# Meeting a greasy strip with acid along its edge

Some protein surfaces ask a binder for two things at once. This one has an oily stretch that rewards snug, water-excluding contact, and beside it a run of glutamates that rewards positive charge and punishes negative charge. The target is a ubiquitin-like domain-containing protein from Rhabditina, a group of nematodes, and the sequence used may be one domain of it. The binder is a nanobody, a single antibody domain that reaches out with three loops, CDR1 to CDR3.

Target: MDLNVIVYNKTRKLAGHSFKVAAPQAVTVAELKKLIEKTAGVPHALQCICYGSEQLEDSIRLEEIGVRSGYTIYSTPTLVEIPNLPNL

Starting nanobody: EVQLVESGGGLVQAGGSLGLSCSASGLTFSDYVTGWYRQAPGKQREFVARILLSGRLDYADTVKGRFTISRDNAKNTVYLQMNSLKPEDTAVYYCSSLLSPNLRYWGQGTLVTVSS

Residues are counted straight along each chain, not by an antibody numbering scheme. On the target, Tyr51, Ile65, Val67, Tyr71 and Ile73 supply much of the greasy surface, while Glu54, Glu57, Glu63 and Glu64 supply the acid. No laboratory affinity measurements support what follows: the structures and the binding outcomes are all computed.

Each step below tests one or two edits on the template, meaning the best design so far. The starting nanobody is the first template, and the model cannot place it on the target with any confidence.

## P101V and N102V

This step makes two edits in CDR3, P101V and N102V, swapping a rigid proline and a polar asparagine for small greasy valines. The pair is predicted to weaken binding, so the template stays as it was. Neither version has a trustworthy placement on the target, so there are no contacts to explain the result.

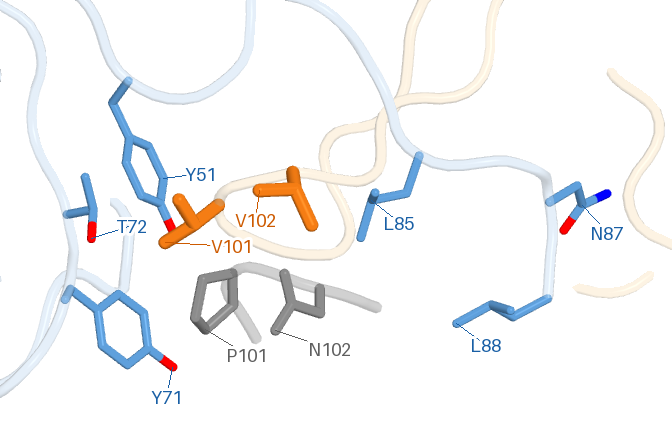
Close-up of P101V and N102V with target residues Tyr51, Tyr71, Thr72, Leu85, Asn87 and Leu88; the old side chains are gray, the new ones orange and the target's residues blue. The close-ups each come from a single predicted structure, whose polar contacts are dashed; a bond that most other predictions lack is treated as absent in the text.

## L52Q and P101L

Here L52Q puts a polar amide in CDR2, and P101L replaces the CDR3 proline with a more flexible greasy residue. Together they are predicted to bind worse than the template, which is kept. Again the contacts are too uncertain to say why, or which edit matters more.

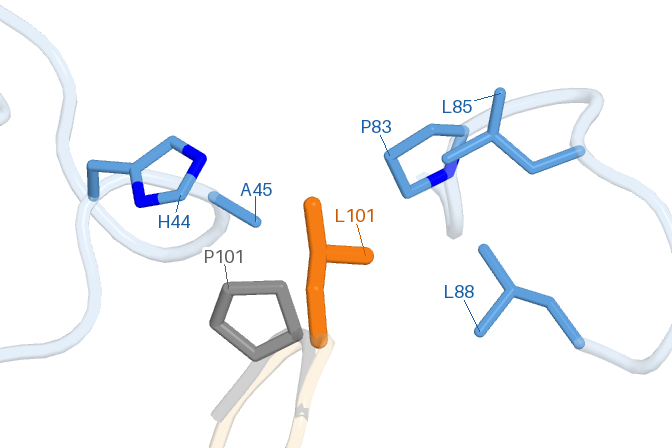
Close-up of P101L, with the old binder laid onto the new pose, near target residues His44, Ala45, Pro83, Leu85 and Leu88.

## L98W and S100F

Both edits fall in CDR3 and both bring in large aromatic rings: L98W and S100F. This pair is predicted to strengthen binding, and it becomes the new template.

The model now commits to a pose. Trp98 packs against the target's Tyr51, Glu54 and Ile65. Phe100 lies against Tyr51, Ile65, Val67, Tyr71, Thr72 and Ile73, and its backbone hydrogen-bonds with the backbone of Ile65. A likely reason is that broad aromatic side chains cover this greasy surface better than leucine and serine do, though the two edits can't be credited separately.

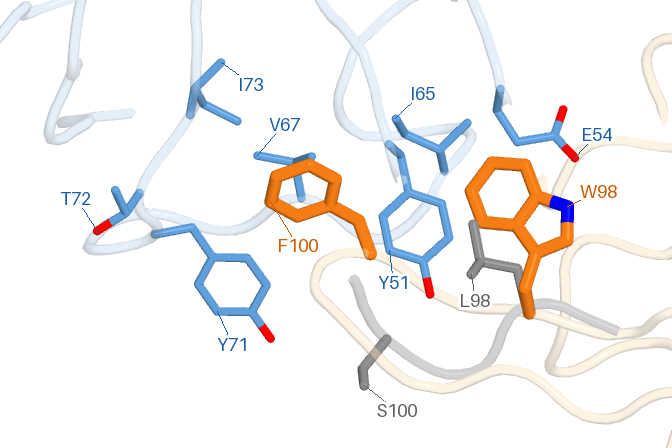
Close-up of L98W and S100F, with the old binder laid onto the new pose, near target residues Tyr51, Glu54, Ile65, Val67, Tyr71, Thr72 and Ile73.

## V33W

A single edit in CDR1, V33W, trades a small greasy side chain for the largest one available. It is predicted to weaken binding by a wide margin, and the template is unchanged.

In the template, Val33 packs on the target's Ile65. With tryptophan there, the model loses its confident placement altogether. Tryptophan is greasy too, so the trouble is probably its bulk.

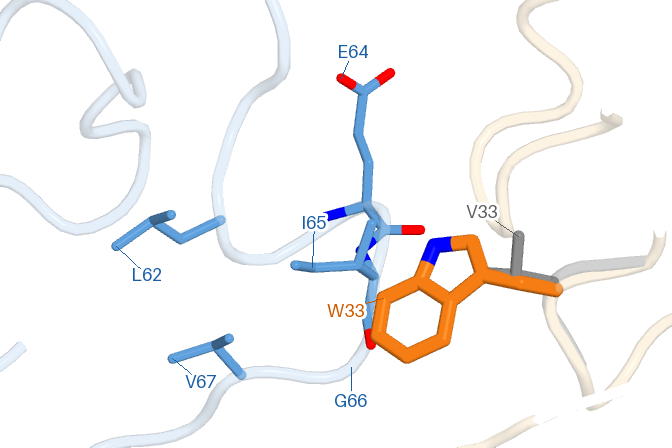
Close-up of V33W, laid onto the earlier design's pose, near target residues Leu62, Glu64, Ile65, Gly66 and Val67.

## R56K

In CDR2, R56K exchanges one positively charged side chain for another. Even so, the variant is predicted to bind worse, and the template holds.

Arg56 has a busy role: a salt bridge with the target's Glu57, hydrogen bonds to both the side chain and the backbone of Ser59, and packing on Ser59 and Ile60. The lysine version has no reliable pose. Since the charge is conserved, the loss may reflect arginine's greater capacity for several hydrogen bonds at once.

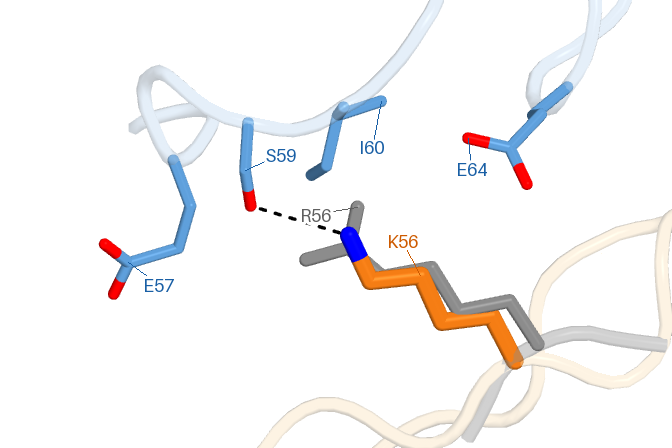
Close-up of R56K with target residues Glu57, Ser59, Ile60 and Glu64.

## F100Y and L103E

This step pairs F100Y, which adds a hydroxyl to the ring, with L103E, which turns a greasy CDR3 residue acidic. The double edit is predicted to bind better, so both changes carry forward.

Tyr100 keeps most of the packing that Phe100 had, and the backbone pairing with Ile65. It gives up packing on Thr72 but gains a side-chain hydrogen bond to that residue's backbone. At position 103, the contact is a hydrogen bond from the binder's backbone to Tyr51, and it is there before and after. The new polar contact at Tyr100 may help, but no variant separates it from L103E.

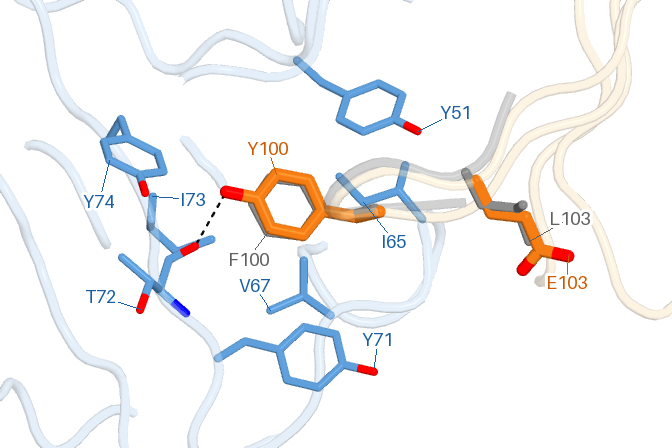
Close-up of F100Y and L103E with target residues Tyr51, Ile65, Val67, Tyr71, Thr72, Ile73 and Tyr74.

## W98Y

W98Y keeps an aromatic ring in CDR3 but makes it smaller. It is predicted to weaken binding, and the tryptophan stays in the template.

Trp98 packs on Tyr51, Glu54 and Ile65, whereas Tyr98 reaches only Tyr51. Nearby, the binder's Arg104 shifts its packing from Glu54 to Tyr51, and CDR2 loses Leu52's packing on Ile60 and a hydrogen bond from Arg56 to Ser59. The simplest reading is that the smaller ring covers less of the target.

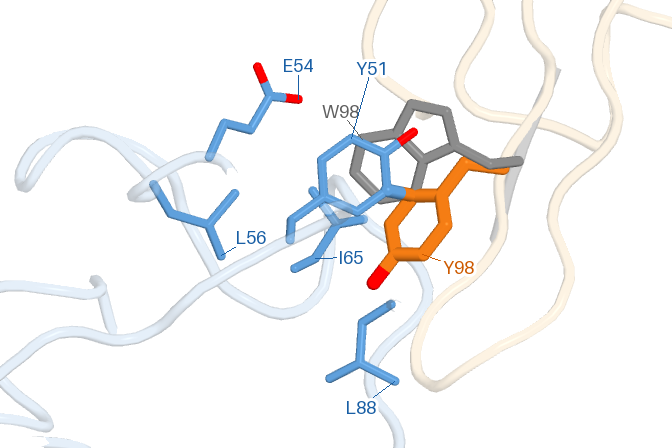
Close-up of W98Y with target residues Tyr51, Glu54, Leu56, Ile65 and Leu88.

## V33R and W98Y

The same W98Y now comes with V33R, which places a long, charged side chain in CDR1. The combination is predicted to bind far worse, and the template does not change.

No confident pose survives, so Val33's packing on Ile65 and all of Trp98's contacts drop out of the picture. W98Y alone is a milder loss and keeps a pose, which suggests that V33R adds harm of its own. A charged group facing greasy Ile65 is a plausible cause.

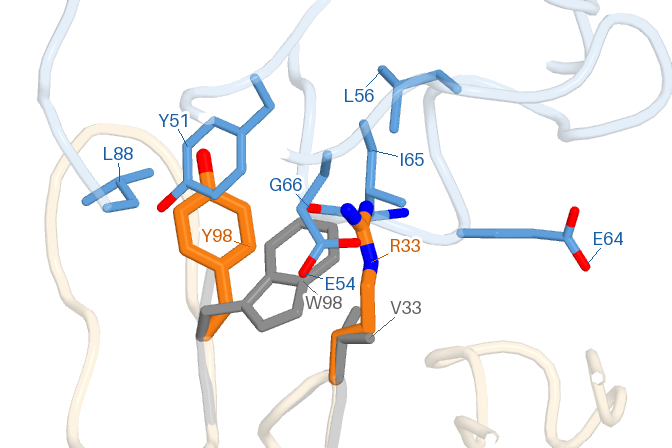
Close-up of V33R and W98Y, laid onto the earlier design's pose, near target residues Tyr51, Glu54, Leu56, Glu64, Ile65, Gly66 and Leu88.

## L53K and N102D

L53K brings positive charge to CDR2, while N102D brings negative charge to CDR3. Binding is predicted to weaken sharply, and neither edit is kept.

Leu53 packs on Glu64 and Ile65, and its backbone pairs with that of Glu64. Lys53 holds no steady contact, despite the acid close by. Asp102 does gain a hydrogen bond and packing on Tyr71, where Asn102 had only slight contact with Tyr51 and Leu88. But the whole pose shifts, and Val33 and Leu52 lose their packing on Ile65 and Ile60. Losing a greasy anchor at 53 may be part of the cause; the share due to N102D is unknown.

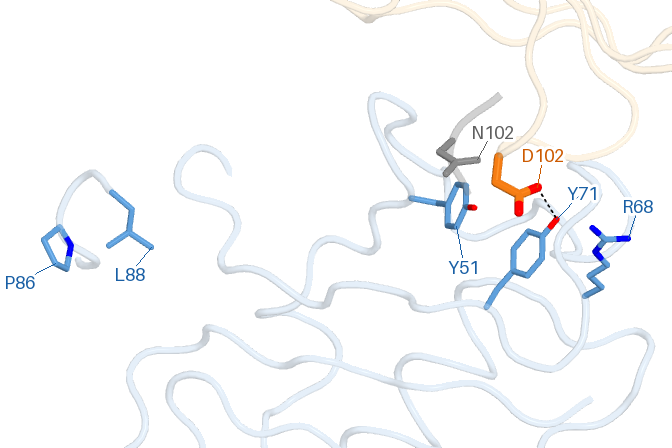
Close-up of N102D with target residues Tyr51, Arg68, Tyr71, Pro86 and Leu88.

## D58T

D58T, a lone edit in CDR2, replaces an acidic side chain with a small, neutral, polar one. It is predicted to strengthen binding by a large margin, and Thr58 joins the template.

Asp58 sits close to the target's Glu57, negative beside negative. Thr58 instead hydrogen-bonds to Glu57, and the binder's Arg50 now forms a salt bridge with that same glutamate. Some contacts are traded away: Trp98 moves its packing from Glu54 to Leu56, and Arg56 loses its hydrogen bond to Ser59's side chain. Relief of the charge repulsion is the likeliest explanation.

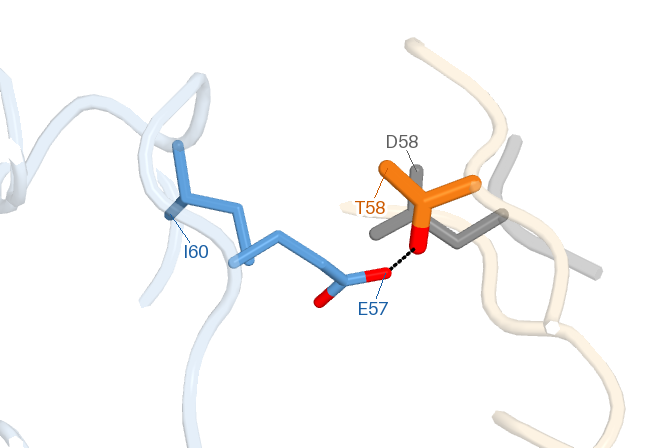
Close-up of D58T with target residues Glu57 and Ile60.

## L99I and Y100I

Two neighbors in CDR3 become isoleucine in this step, L99I and Y100I. The result is predicted to bind worse, leaving the template in place.

Ile100 retains the backbone pairing with Ile65 and packing on Tyr51, Ile65, Val67 and Tyr71, but loses contact with Ile73 and the hydrogen bond to Thr72's backbone. Position 99 gives up its backbone hydrogen bond to Tyr51, which Pro101's backbone picks up, and Ile99 packs on Gly66. Isoleucine has no hydroxyl to replace tyrosine's polar contact, which may matter, but the effects of the two edits remain tangled.

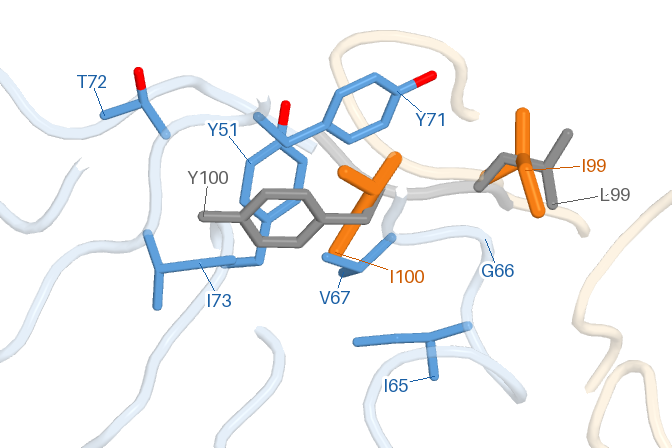
Close-up of L99I and Y100I with target residues Tyr51, Ile65, Gly66, Val67, Tyr71, Thr72 and Ile73.

## V33K and P101V

V33K tries a positive charge in CDR1, alongside P101V in CDR3. The pair is predicted to bind far worse, so the template remains.

Val33's packing on Ile65 and Pro101's packing on Tyr71 both belong to a pose the model can no longer support. As with arginine, a charged side chain at 33 is a poor match for Ile65, though P101V may contribute too.

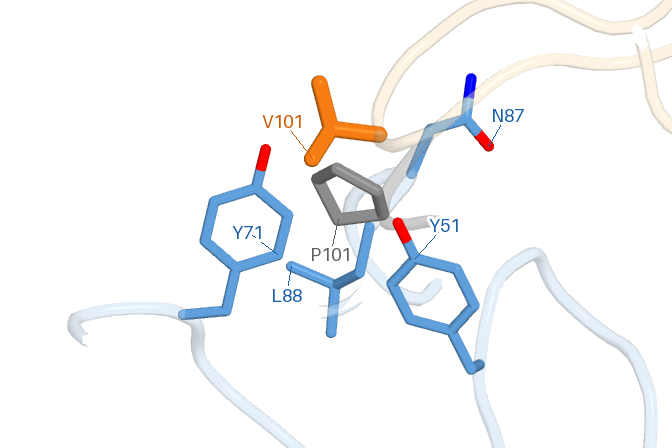
Close-up of P101V with target residues Tyr51, Tyr71, Asn87 and Leu88.

## V33P and Y100L

This step combines V33P in CDR1 with Y100L in CDR3. Predicted binding falls steeply, and the template is retained.

The confident pose disappears, taking with it Val33's contact with Ile65 and Tyr100's broad packing and hydrogen bonds. Leucine offers neither an aromatic ring nor a hydroxyl, and proline restricts the backbone. Either could be responsible.

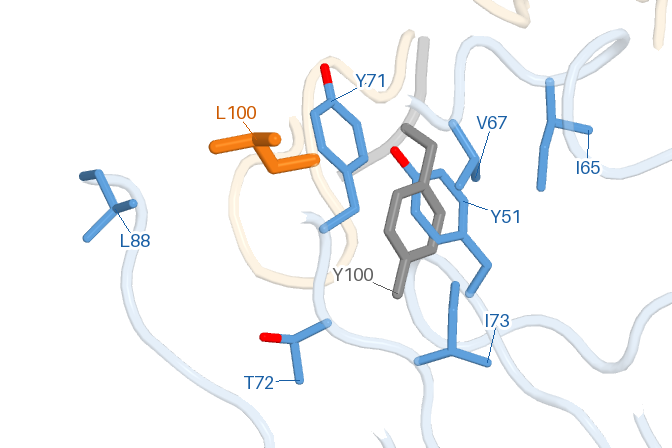
Close-up of Y100L with target residues Tyr51, Ile65, Val67, Tyr71, Thr72, Ile73 and Leu88.

## L52F and R56Q

Both edits are in CDR2: L52F enlarges a greasy side chain, and R56Q removes a positive charge. They are predicted to weaken binding, and the template keeps Leu52 and Arg56.

Phe52 holds on to Ile60 and Glu64 and adds packing on Ile65. Arg56, in the current template, forms a salt bridge with Glu64 and a hydrogen bond to Ser59's backbone, while lying near the like-charged Arg61. Gln56 only packs on Ile60. The lost charge pairing may outweigh the added greasy contact, but the edits were not tested apart.

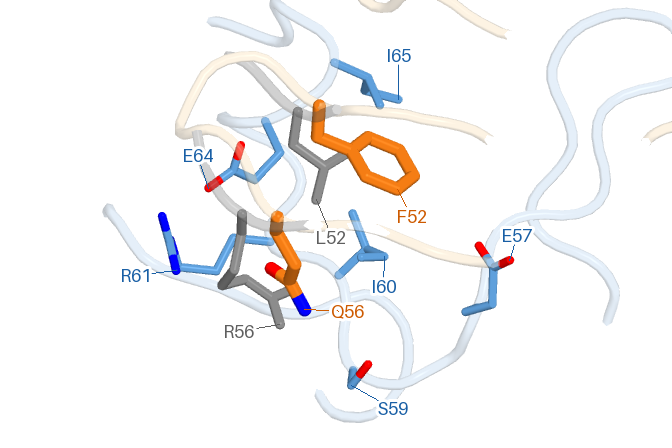
Close-up of L52F and R56Q with target residues Glu57, Ser59, Ile60, Arg61, Glu64 and Ile65.

## R56D

R56D reverses the charge at the same position. The variant is predicted to bind worse, and Arg56 stays.

The salt bridge with Glu64 and the hydrogen bond to Ser59's backbone both vanish, and Asp56 sits near Glu64 with matching negative charge. Repulsion in place of attraction is a natural explanation.

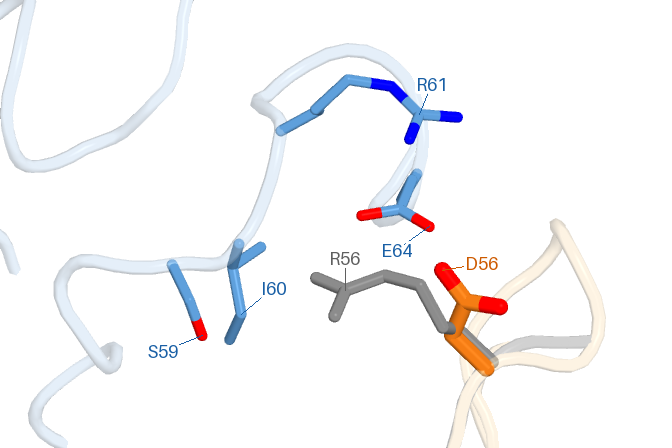
Close-up of R56D with target residues Ser59, Ile60, Arg61 and Glu64.

## Y100S

Y100S strips the aromatic ring from the center of CDR3, leaving a small polar side chain. It is predicted to weaken binding, and the template keeps its tyrosine.

Ser100 makes only marginal contact with Tyr51, in place of Tyr100's packing on five residues and its hydrogen bonds. Arg50 and Thr58 pick up some new contacts, but Leu53, Trp98 and Pro101 each lose one. The missing greasy surface probably accounts for much of the drop.

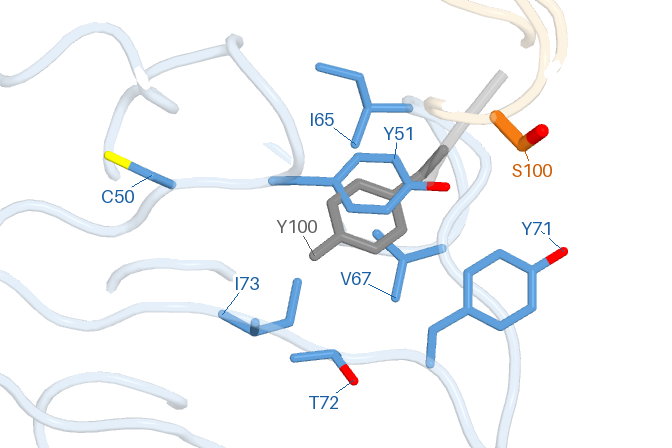
Close-up of Y100S with target residues Cys50, Tyr51, Ile65, Val67, Tyr71, Thr72 and Ile73.

## The final design

The best design is the template that emerged from D58T. It carries L98W, S100Y (reached through phenylalanine), L103E and D58T, and it is predicted to bind far better than the starting nanobody, now with a confident pose.

Final nanobody: EVQLVESGGGLVQAGGSLGLSCSASGLTFSDYVTGWYRQAPGKQREFVARILLSGRLTYADTVKGRFTISRDNAKNTVYLQMNSLKPEDTAVYYCSSWLYPNERYWGQGTLVTVSS

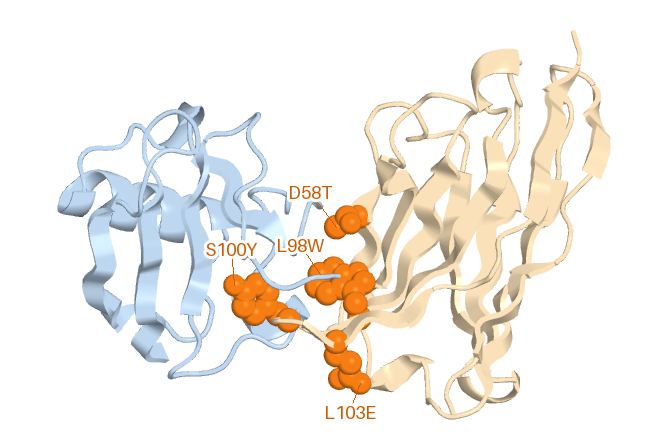
The whole final complex, with the target in pale blue, the binder in pale orange and the side chains that differ from the start as orange spheres.

## What this target wants from a binder

The predictions favor a broad aromatic center in CDR3. Position 100 does best with tyrosine, which covers the greasy strip and hydrogen-bonds to Thr72's backbone; serine alone is worse, and isoleucine and leucine fared badly in pairs. Position 98 favors tryptophan over the smaller tyrosine.

Position 33 favors a small greasy residue against Ile65. Tryptophan alone is much worse, and arginine, lysine and proline all appear in steps with heavy losses, though always beside another edit. Leucine at 53 seems worth keeping, with similar doubt.

Along the acidic edge, the predictions favor arginine at 56, where lysine and aspartate each do worse alone, and a neutral, polar threonine at 58. Arg50 and Arg104 add salt bridges in the final model, but neither was varied. The clearest thing to avoid is negative charge facing Glu57 or Glu64. Acid is not ruled out everywhere, since Glu103 arrived in a favorable pair, but its own contribution is unknown. Changes at 52, 99, 101 and 102 were only tried in pairs, so their separate effects remain open.